The binder covers a largely nonpolar surface on an SCP2 domain-containing protein from Bacillales. Methionine, phenylalanine and leucine side chains project from helices there, beside a short strand and its flanking loops. The binder is an 81-residue helical miniprotein. Every structure and binding effect described here is computed, and none has been measured.

Target sequence: MGNPLNALSLDEIWAKIGQELEAKPEPIQDEHIRYEFIIDEKGEVTRWQLLLDKGRAEIFPGIAGEPACTLELSGKHFRKLLTGDLNSMAAFMTGKLKVFGNVGFALKLENLLKEYQFTG

Starting binder sequence: MSELRRLFRELARRFAEKYGREGEALAKAGAAAIYAARSRNGYSEEIDEIRDRFADFYESLSPEEQEDVIREFEEIARELQ

Modelled complex:
């Protein structure tokens, strides 16, 4: 069956990410990192940045600063990453996820995202 | 850096013992991908082809074997932090 986030646009998904990170700051209390996402949503490529800074999260459409790690993936795989259905290392090794930077940061993000439920 | 190269060489030996020559290739492909990610100009058609071969072999493994392979690379990636 399909991913529950399939019914949402990228804009709606990012709004939910912001809401959940704001509601539960504990998992990001020790974070100080900017992630970038390049997402291919059915041929339309968009860029997003997520700044995690000591319990706070800011989401930027487009480029707002220098990322420590850029993740490039399809909208399908992005949704799977958020729901815990994508193993980042496996995706990276099989080409479903392209990483610019330290792959360890992608693993850290995967584990952090498992603390949240972006569907509800 | 010499420690990271040693870790990948050891991984290649273990994968060769466990999965044969395709296992050795898998370890080398994974190392190449991790090095490519760290370089601003590391991605190329050659690296993409190596990752395709990785994907084919990896997908032929059992779920348990896949988990073991991924765990090994995750351990090495943690050494990068």
């Amino acid at each position: 069956m399909g991913n529950p986030l399939n019914a949402l646009s990228l804009d709606e998904i990012w709004a939910k990410i912001g809401q959940e990170l704001e509601a539960k700051p504990e998992p990001i209390q020790d974070e100080h990192i900017r992630y970038e996402f390049i997402i291919d949503e059915k041929g339309e490529v968009t860029r997003w940045q997520l700044l995690l800074d000591k319990g706070r999260a800011e989401i930027f459409p487009g480029i707002a600063g220098e990322p420590a790690c850029t993740l490039e993936l399809s909208g399908k795989h992005f949704r799977k990453l958020l729901t815990g259905d994508l193993n980042s290392m496996a995706a990276f090794m099989t080409g479903k996820l392209k990483v610019f930077g330290n792959v360890g940061f992608a693993l850290k993000l995967e584990n952090l995202l498992k603390e949240y439920q972006f569907t509800g | 850096m010499s420690e990271l190269r040693r870790l990948f060489r050891e991984l290649a030996r273990r994968f060769a013992e466990k999965y044969g020559r395709e296992g050795e290739a898998l370890a080398k492909a994974g190392a190449a991908a991790i090095y490519a990610a760290r370089s601003r100009n590391g991605y190329s058609e050659e690296i993409d082809e190596i990752r395709d071969r990785f994907a084919d072999f990896y997908e032929s493994l059992s779920p348990e074997e896949q988990e073991d392979v991924i765990r090994e690379f995750e351990e090495i990636a943690r050494e990068l932090q």

At the start, binder helix 2 lies against target F92 and M93, and the following loop meets the target strand, K98 to F100. Helix 3 covers target M93 and T94, while helix 4 reaches target M89, A90 and L107. Each variant swaps binder residues in the parent, the best design up to that point, and is compared with it.

## Variant 1: R38D+I70M

R38D+I70M is predicted to destabilize the complex severely. In the parent, binder R38 only grazes target G101, and I70 rests on target M89 and A90. The variant reverses one charge and replaces a branched side chain with a longer, flexible one. It cannot be placed reliably on the target, so the contacts do not show which swap is responsible. The starting design remains the parent.

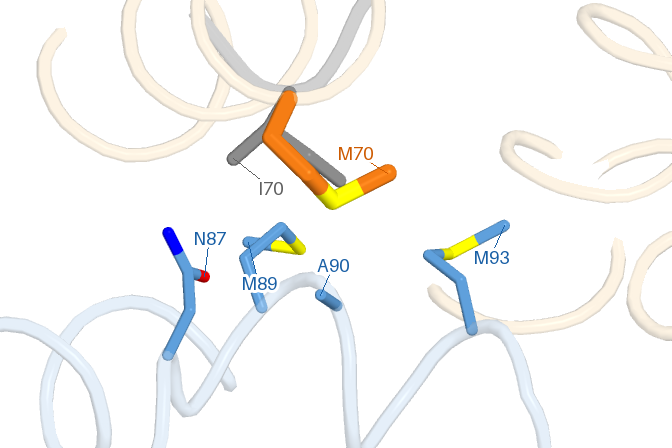
I70M near target N87, M89, A90 and M93, with the old side chain in gray, the new one in orange and target residues in blue. In every panel, a dashed line is a polar contact in that particular model; the text counts only contacts that most of the models share.

## Variant 2: A37Q

A37Q is inferior by the score and is dropped. Binder A37 sits against target F92 and V99, with a main-chain hydrogen bond to target G101. Glutamine adds length and polarity at this close approach, which this parent may accommodate poorly. The modelled arrangement is too uncertain to confirm that.

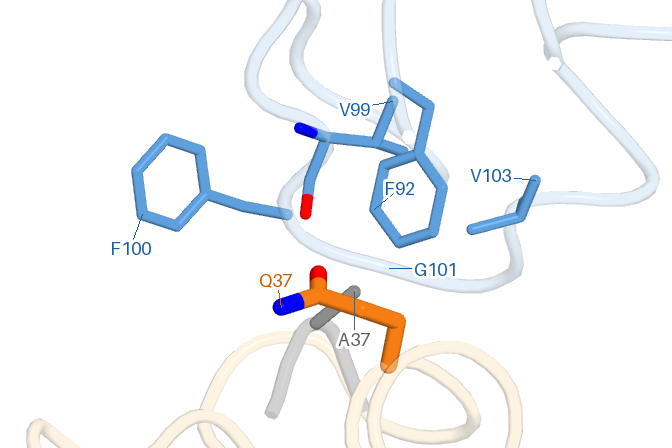
A37Q with target F92, V99, F100, G101 and V103.

## Variant 3: A33I

A33I is predicted to strengthen binding and becomes the parent. Alanine on helix 2 touches only target F92, whereas isoleucine also reaches M93. Binder R51 settles against target M93 and T94 but gives up its hydrogen bond to the L97 backbone, and binder A37 leaves target V99. The gain can be assigned to this single swap, probably because the larger nonpolar side chain covers the hydrophobic patch more fully.

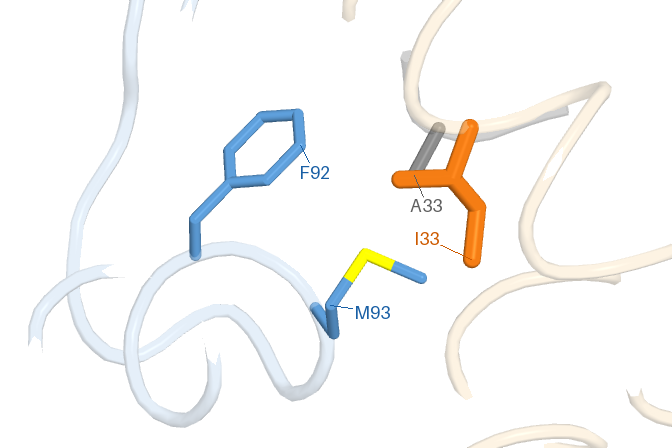
A33I beside target F92 and M93.

## Variant 4: Y43F+Y58F

Y43F+Y58F is expected to hurt, and the parent is retained. Each swap removes a hydroxyl. Binder F43 still lies along target K98, V99 and F100 but loses the hydrogen bond to the V99 backbone, while F58 keeps only marginal contact with target T94. A new hydrogen bond from binder E74 to target N87 evidently does not compensate. Either tyrosine could account for the decline.

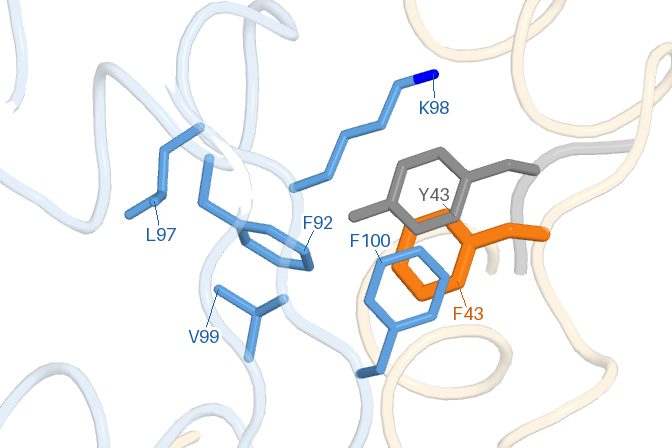
Y43F with target K98, V99, F100 and nearby residues.

## Variant 5: I70T

With I70T, predicted binding is essentially unchanged, and the swap is not adopted. Threonine stays against target M89 but no longer reaches A90, and binder E74 gains a hydrogen bond to target N87. Position 70 thus appears to tolerate a smaller, more polar branched residue.

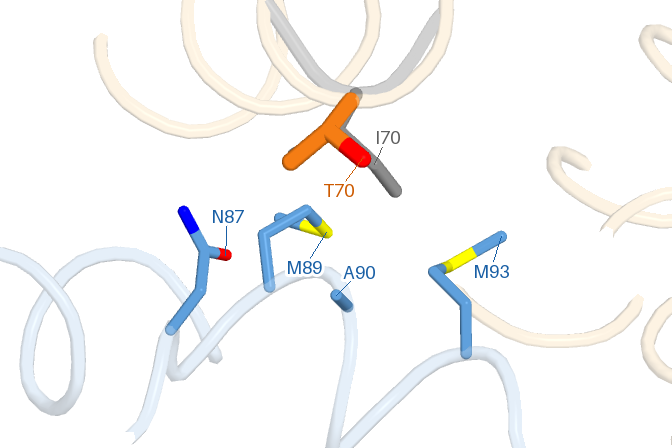
I70T near target N87, M89, A90 and M93.

## Variant 6: F73V+E74V

F73V+E74V is predicted to weaken binding and is set aside. Binder V73 touches target M89 and M93 as the phenylalanine does, though with much less surface to offer. V74 keeps target M89 but loses L107, and binder Q81 loses its hydrogen bond to the backbone of target G104. Thinner packing along helix 4 is a plausible cause, but the swaps are not separated.

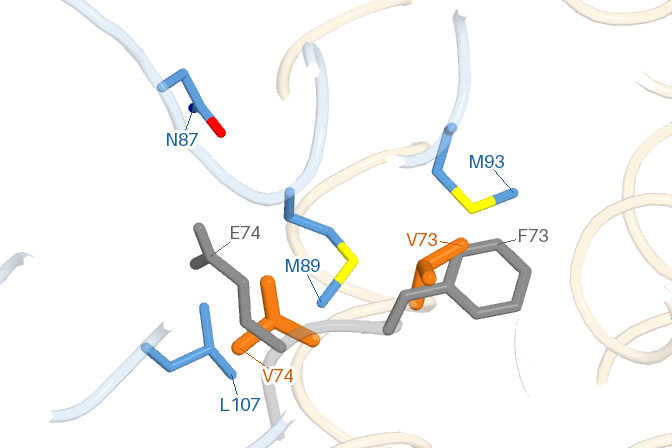
F73V+E74V with target N87, M89, M93 and L107.

## Variant 7: I34V+Y43E

I34V+Y43E is level with the parent by the score and does not replace it. Binder V34 preserves the contact with target M93. E43 lies against target K98 and F100 but loses both the packing and the hydrogen bond at V99.

Elsewhere, binder D48 forms a salt bridge with target K98, R51 packs against F92, and I70 reaches M93. These gains may balance the losses, which also include the bond from binder A37 to target G101 and the contacts of binder F73 with M89 and E74 with L107.

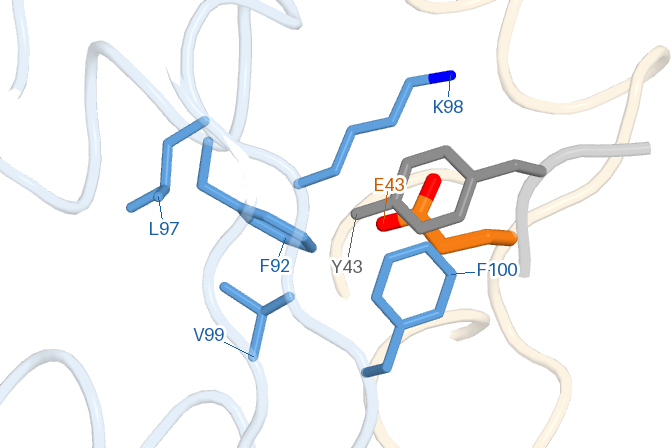
Y43E beside target K98, V99, F100 and nearby residues.

## Variant 8: A37D+A55D

A37D+A55D is predicted to destabilize the complex and is rejected. Binder D37 keeps target F92, adds N102 and V103, and bonds to the V103 backbone in place of G101. D55 still touches target T94. Binder I34 and A77 gain target M89, but R51 loses its packing on M93 and T94, and L80 its bond to N102. Partly burying carboxylates without a positive partner may cost more than the new contacts return.

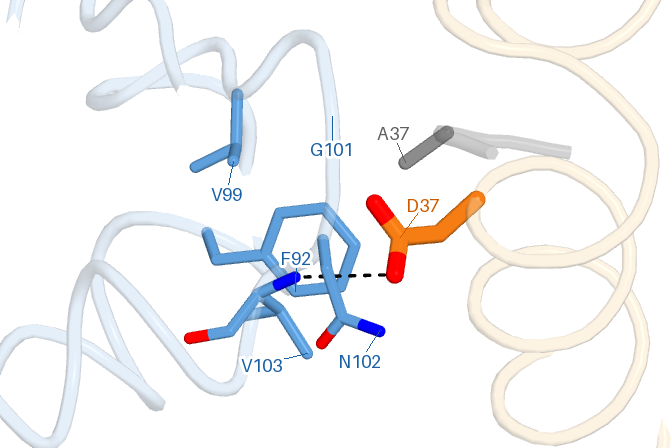
A37D with target F92, V99, G101, N102 and V103.

## Variant 9: A37L

By the score, A37L is inferior to the parent, which stays in place. Leucine packs against target F92 and V103, but the main-chain bond to G101 disappears and the binder shifts. Binder Y43 loses its hold on target V99, and F73 leaves M89, despite gains that include a salt bridge from binder D48 to target K98. The added nonpolar bulk seems to come at the expense of hydrogen bonding along the target backbone.

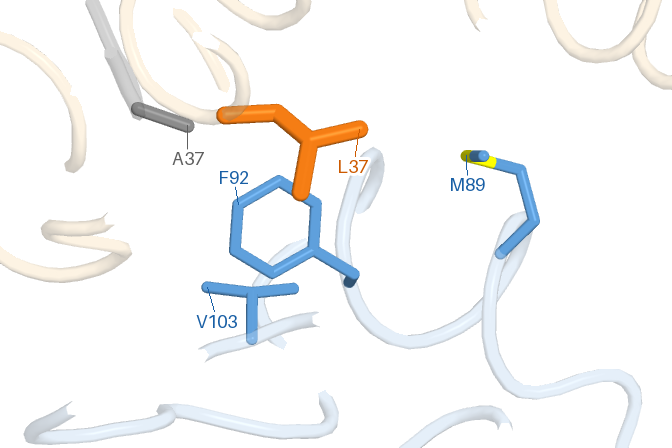
A37L near target M89, F92 and V103, with the old binder superimposed on the new pose.

## Variant 10: A37K+I70D

A37K+I70D is expected to hurt greatly and is discarded. Lysine replaces the binder alanine next to target F92 and G101, and aspartate replaces the isoleucine on target M89 and A90. No dependable binding arrangement emerges. Both swaps put charge against nonpolar surface, a likely cause, though their shares are unknown.

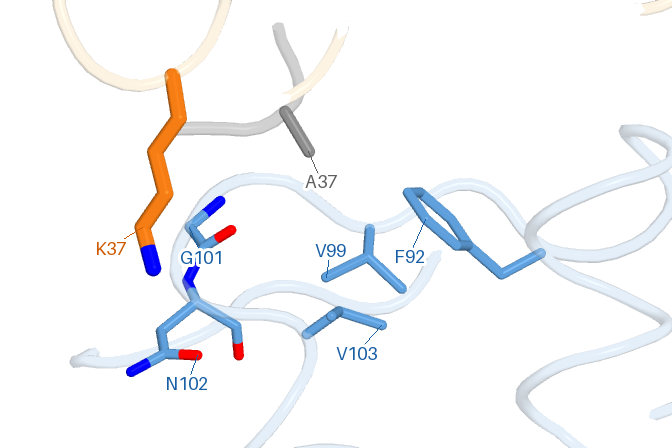
A37K near target F92, V99, G101, N102 and V103, with the variant superimposed on the earlier design's pose.

## Variant 11: A37Q+G42Q

A37Q+G42Q is predicted to stabilize the complex, and both swaps are carried forward. Binder Q37 keeps target F92 and hydrogen-bonds to the backbone of V99 and G101. Q42 also bonds to the V99 backbone, where glycine has no lasting contact. Glutamine amides suit the exposed backbone groups of a strand edge.

Binder I34 and A77 gain target M89, and F54 gains T94. Meanwhile binder E74 leaves target L107, and L80 and Q81 lose their bonds to N102 and G104. Since A37Q alone is unfavorable in variant 2, Q37 may depend on Q42 or on the I33 now present, or Q42 may supply the gain itself.

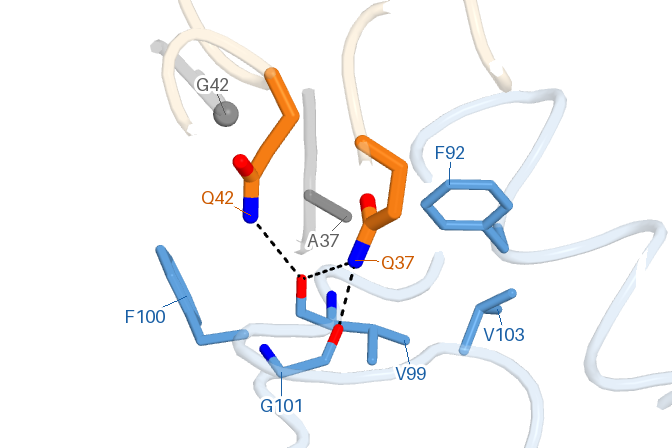
A37Q+G42Q with target F92, V99, F100, G101 and V103.

## Variant 12: R51K+F73N

R51K+F73N is predicted to weaken binding sharply, so the parent stands. Binder R51 donates a hydrogen bond to the backbone of target F92, and F73 rests on M93. Lysine keeps the charge but lacks arginine's reach and broad bonding group, while asparagine replaces an aromatic ring with a small polar amide. Either could matter, but the variant has no trustworthy pose to inspect.

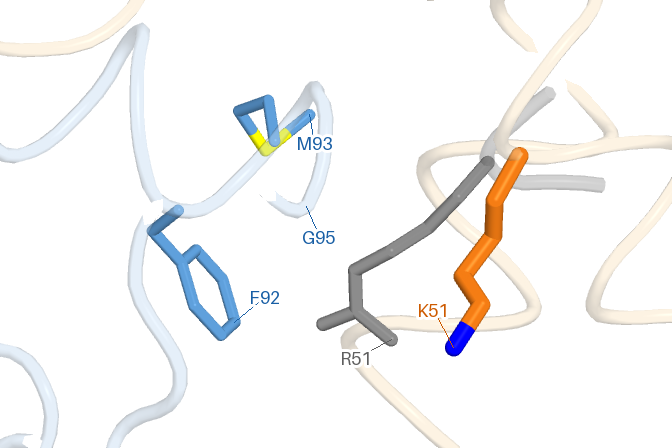
R51K near target F92, M93 and G95, with the variant superimposed on the earlier design's pose.

## Variant 13: R51L+F54M

R51L+F54M is far inferior by the score and is also dropped. Leucine cannot make binder R51's side-chain bond to the target F92 backbone, and methionine removes the F54 ring from target M93 and T94. Again the binder's placement is uncertain. The shared loss of arginine in this variant and the previous one suggests that R51 is an anchor, although each also removes a phenylalanine.

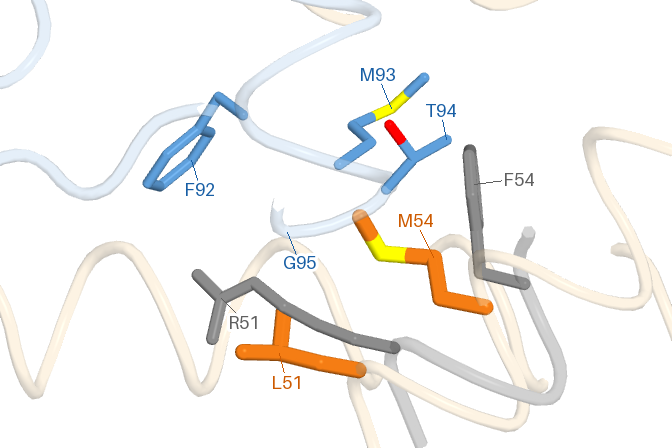
R51L+F54M beside target F92, M93, T94 and G95.

## Variant 14: A55T+E74V

A55T+E74V is expected to help, and the variant becomes the parent. Binder T55 meets target T94 as alanine does, while F54 loses that contact. V74 gives up glutamate's hydrogen bond to target N87 but packs on both M89 and L107, and it removes a negative charge near target E110. Less repulsion and a better nonpolar match may explain the gain, though T55 could contribute. E74V also appears in the unfavorable variant 6, which points to F73V as a possible liability there, albeit in a different parent.

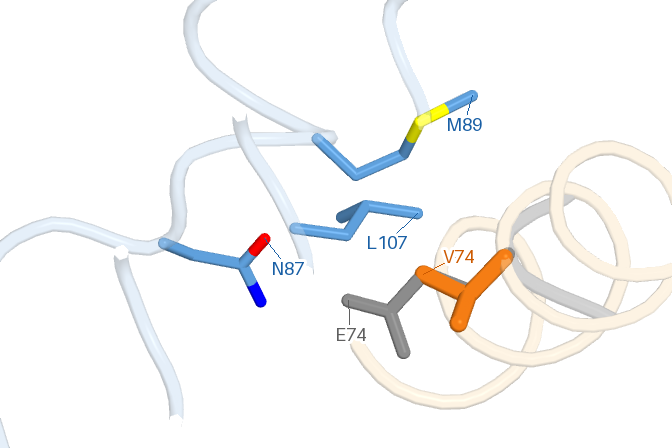
E74V with target N87, M89 and L107.

## Variant 15: I34V+R78L

I34V+R78L is superior by the score, and both swaps are kept. Binder V34 maintains the contact with target M93. At position 78, arginine only brushes target N111, whereas leucine packs against L107 and extends the nonpolar face of helix 4. That new contact is the more evident explanation, but neither swap is tested alone.

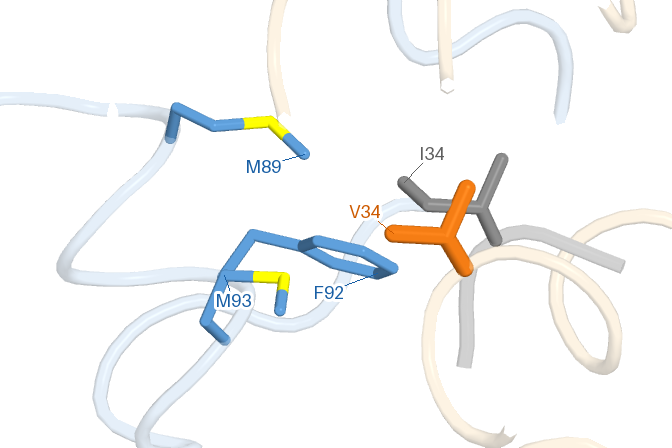
I34V near target M89, F92 and M93.

## Variant 16: L4A+D68E

L4A+D68E is expected to make little difference and is not carried forward. Neither binder position 4 on helix 1 nor position 68 on helix 4 holds a contact with the target before or after the swap, consistent with the neutral result.

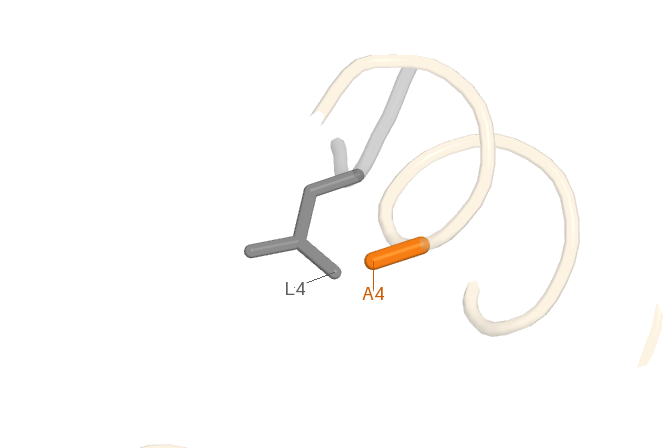
L4A, with no target residue close enough to be drawn.

## Variant 17: D52E+Q81N

For D52E+Q81N, the predicted stability of the complex is about the same, and the parent is retained. Binder position 52 stays clear of the target. N81 adds a hydrogen bond to the existing contact with target N102, and binder R38 also comes against N102. A bond at the chain's end may add little because water competes for the same groups.

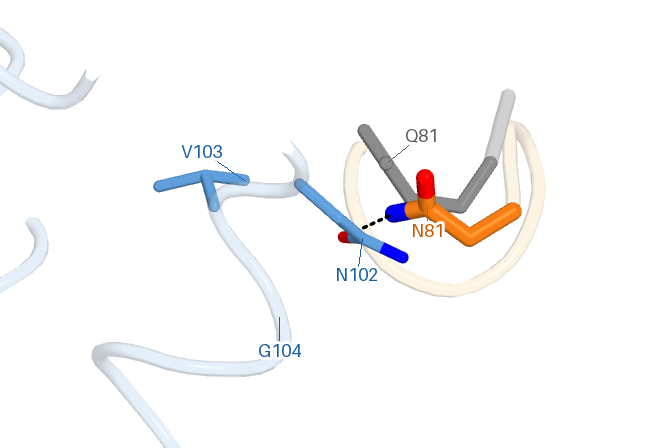
Q81N with target N102, V103 and G104.

## Variant 18: I47V+Q81N

I47V+Q81N leaves predicted binding about where it is, so neither swap is adopted. Binder position 47 makes no persistent target contact with either side chain, and N81 again bonds to target N102. The repeated result suggests that this bond brings no net benefit.

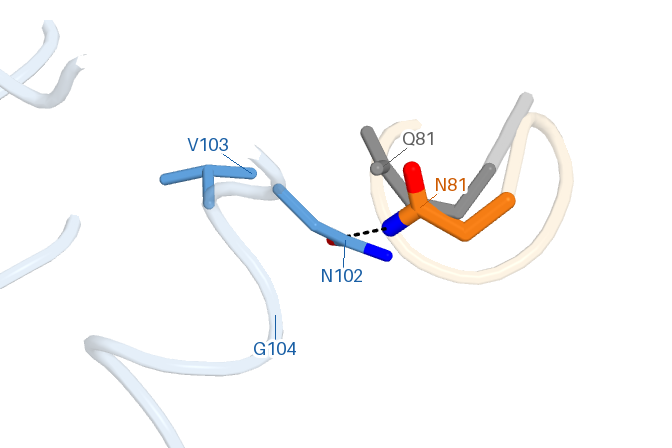
Q81N beside target N102, V103 and G104.

## Variant 19: Y43G+D48L

Y43G+D48L is predicted to weaken binding and is rejected. Glycine removes binder Y43's packing on target K98 and F100 and its bond to the V99 backbone, and binder R51 loses contact with target M93. Position 48 has no stable target contact as either residue. The missing tyrosine is the likelier cause, although D48L cannot be excluded.

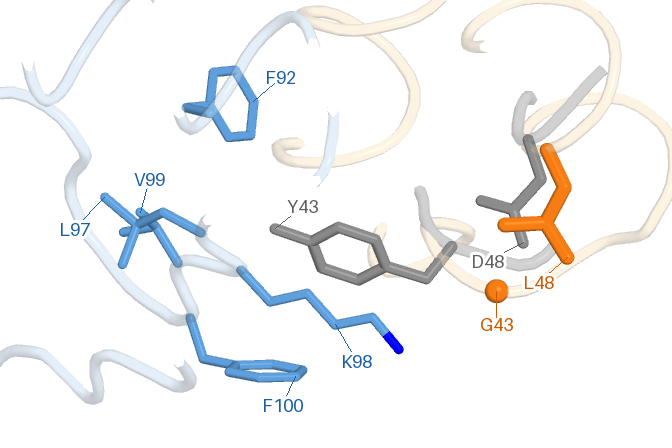
Y43G+D48L near target F92, L97, K98, V99 and F100.

## The resulting design

The best design overall is variant 15, which carries A33I+I34V+A37Q+G42Q+A55T+E74V+R78L. It is far superior to the starting design by the score, and its interface is modelled with confidence.

Final binder sequence: MSELRRLFRELARRFAEKYGREGEALAKAGAAIVYAQRSRNQYSEEIDEIRDRFTDFYESLSPEEQEDVIREFVEIALELQ

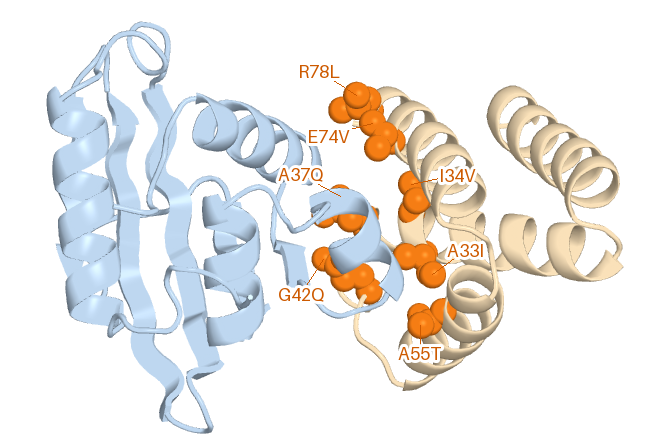
The whole final complex, with the target in pale blue, the binder in pale orange and side chains that differ from the start as orange spheres.

## What the target wants from a binder

The predictions favor nonpolar cover over target M89, F92, M93 and L107. Binder I33 spans F92 and M93, the clearest single gain, with V34, F54 and F73 also gathered around M93. I70 covers M89 and A90, though threonine is tolerated, and V74 and L78 extend the cover to L107. Binder T55 and Y58 meet target T94.

They also favor hydrogen-bond partners for the exposed target backbone. In the final model, binder R51 bonds to F92, Q37 to G101, and Q42 and Y43 to V99. Q37 is supported only alongside Q42 and I33. Position 43 appears to need a side chain that can lie along target K98 and F100, with glutamate tolerated in one pairing.

The predictions argue against charge at binder positions 37, 55 and 70, leucine at 37, glycine at 43, and replacing R51, F54 or F73. An acidic residue near target E110 also appears best avoided. Most of these cautions rest on paired swaps and are therefore inferences. Modest swaps away from the interface, or an extra hydrogen bond at its rim, bring no predicted gain.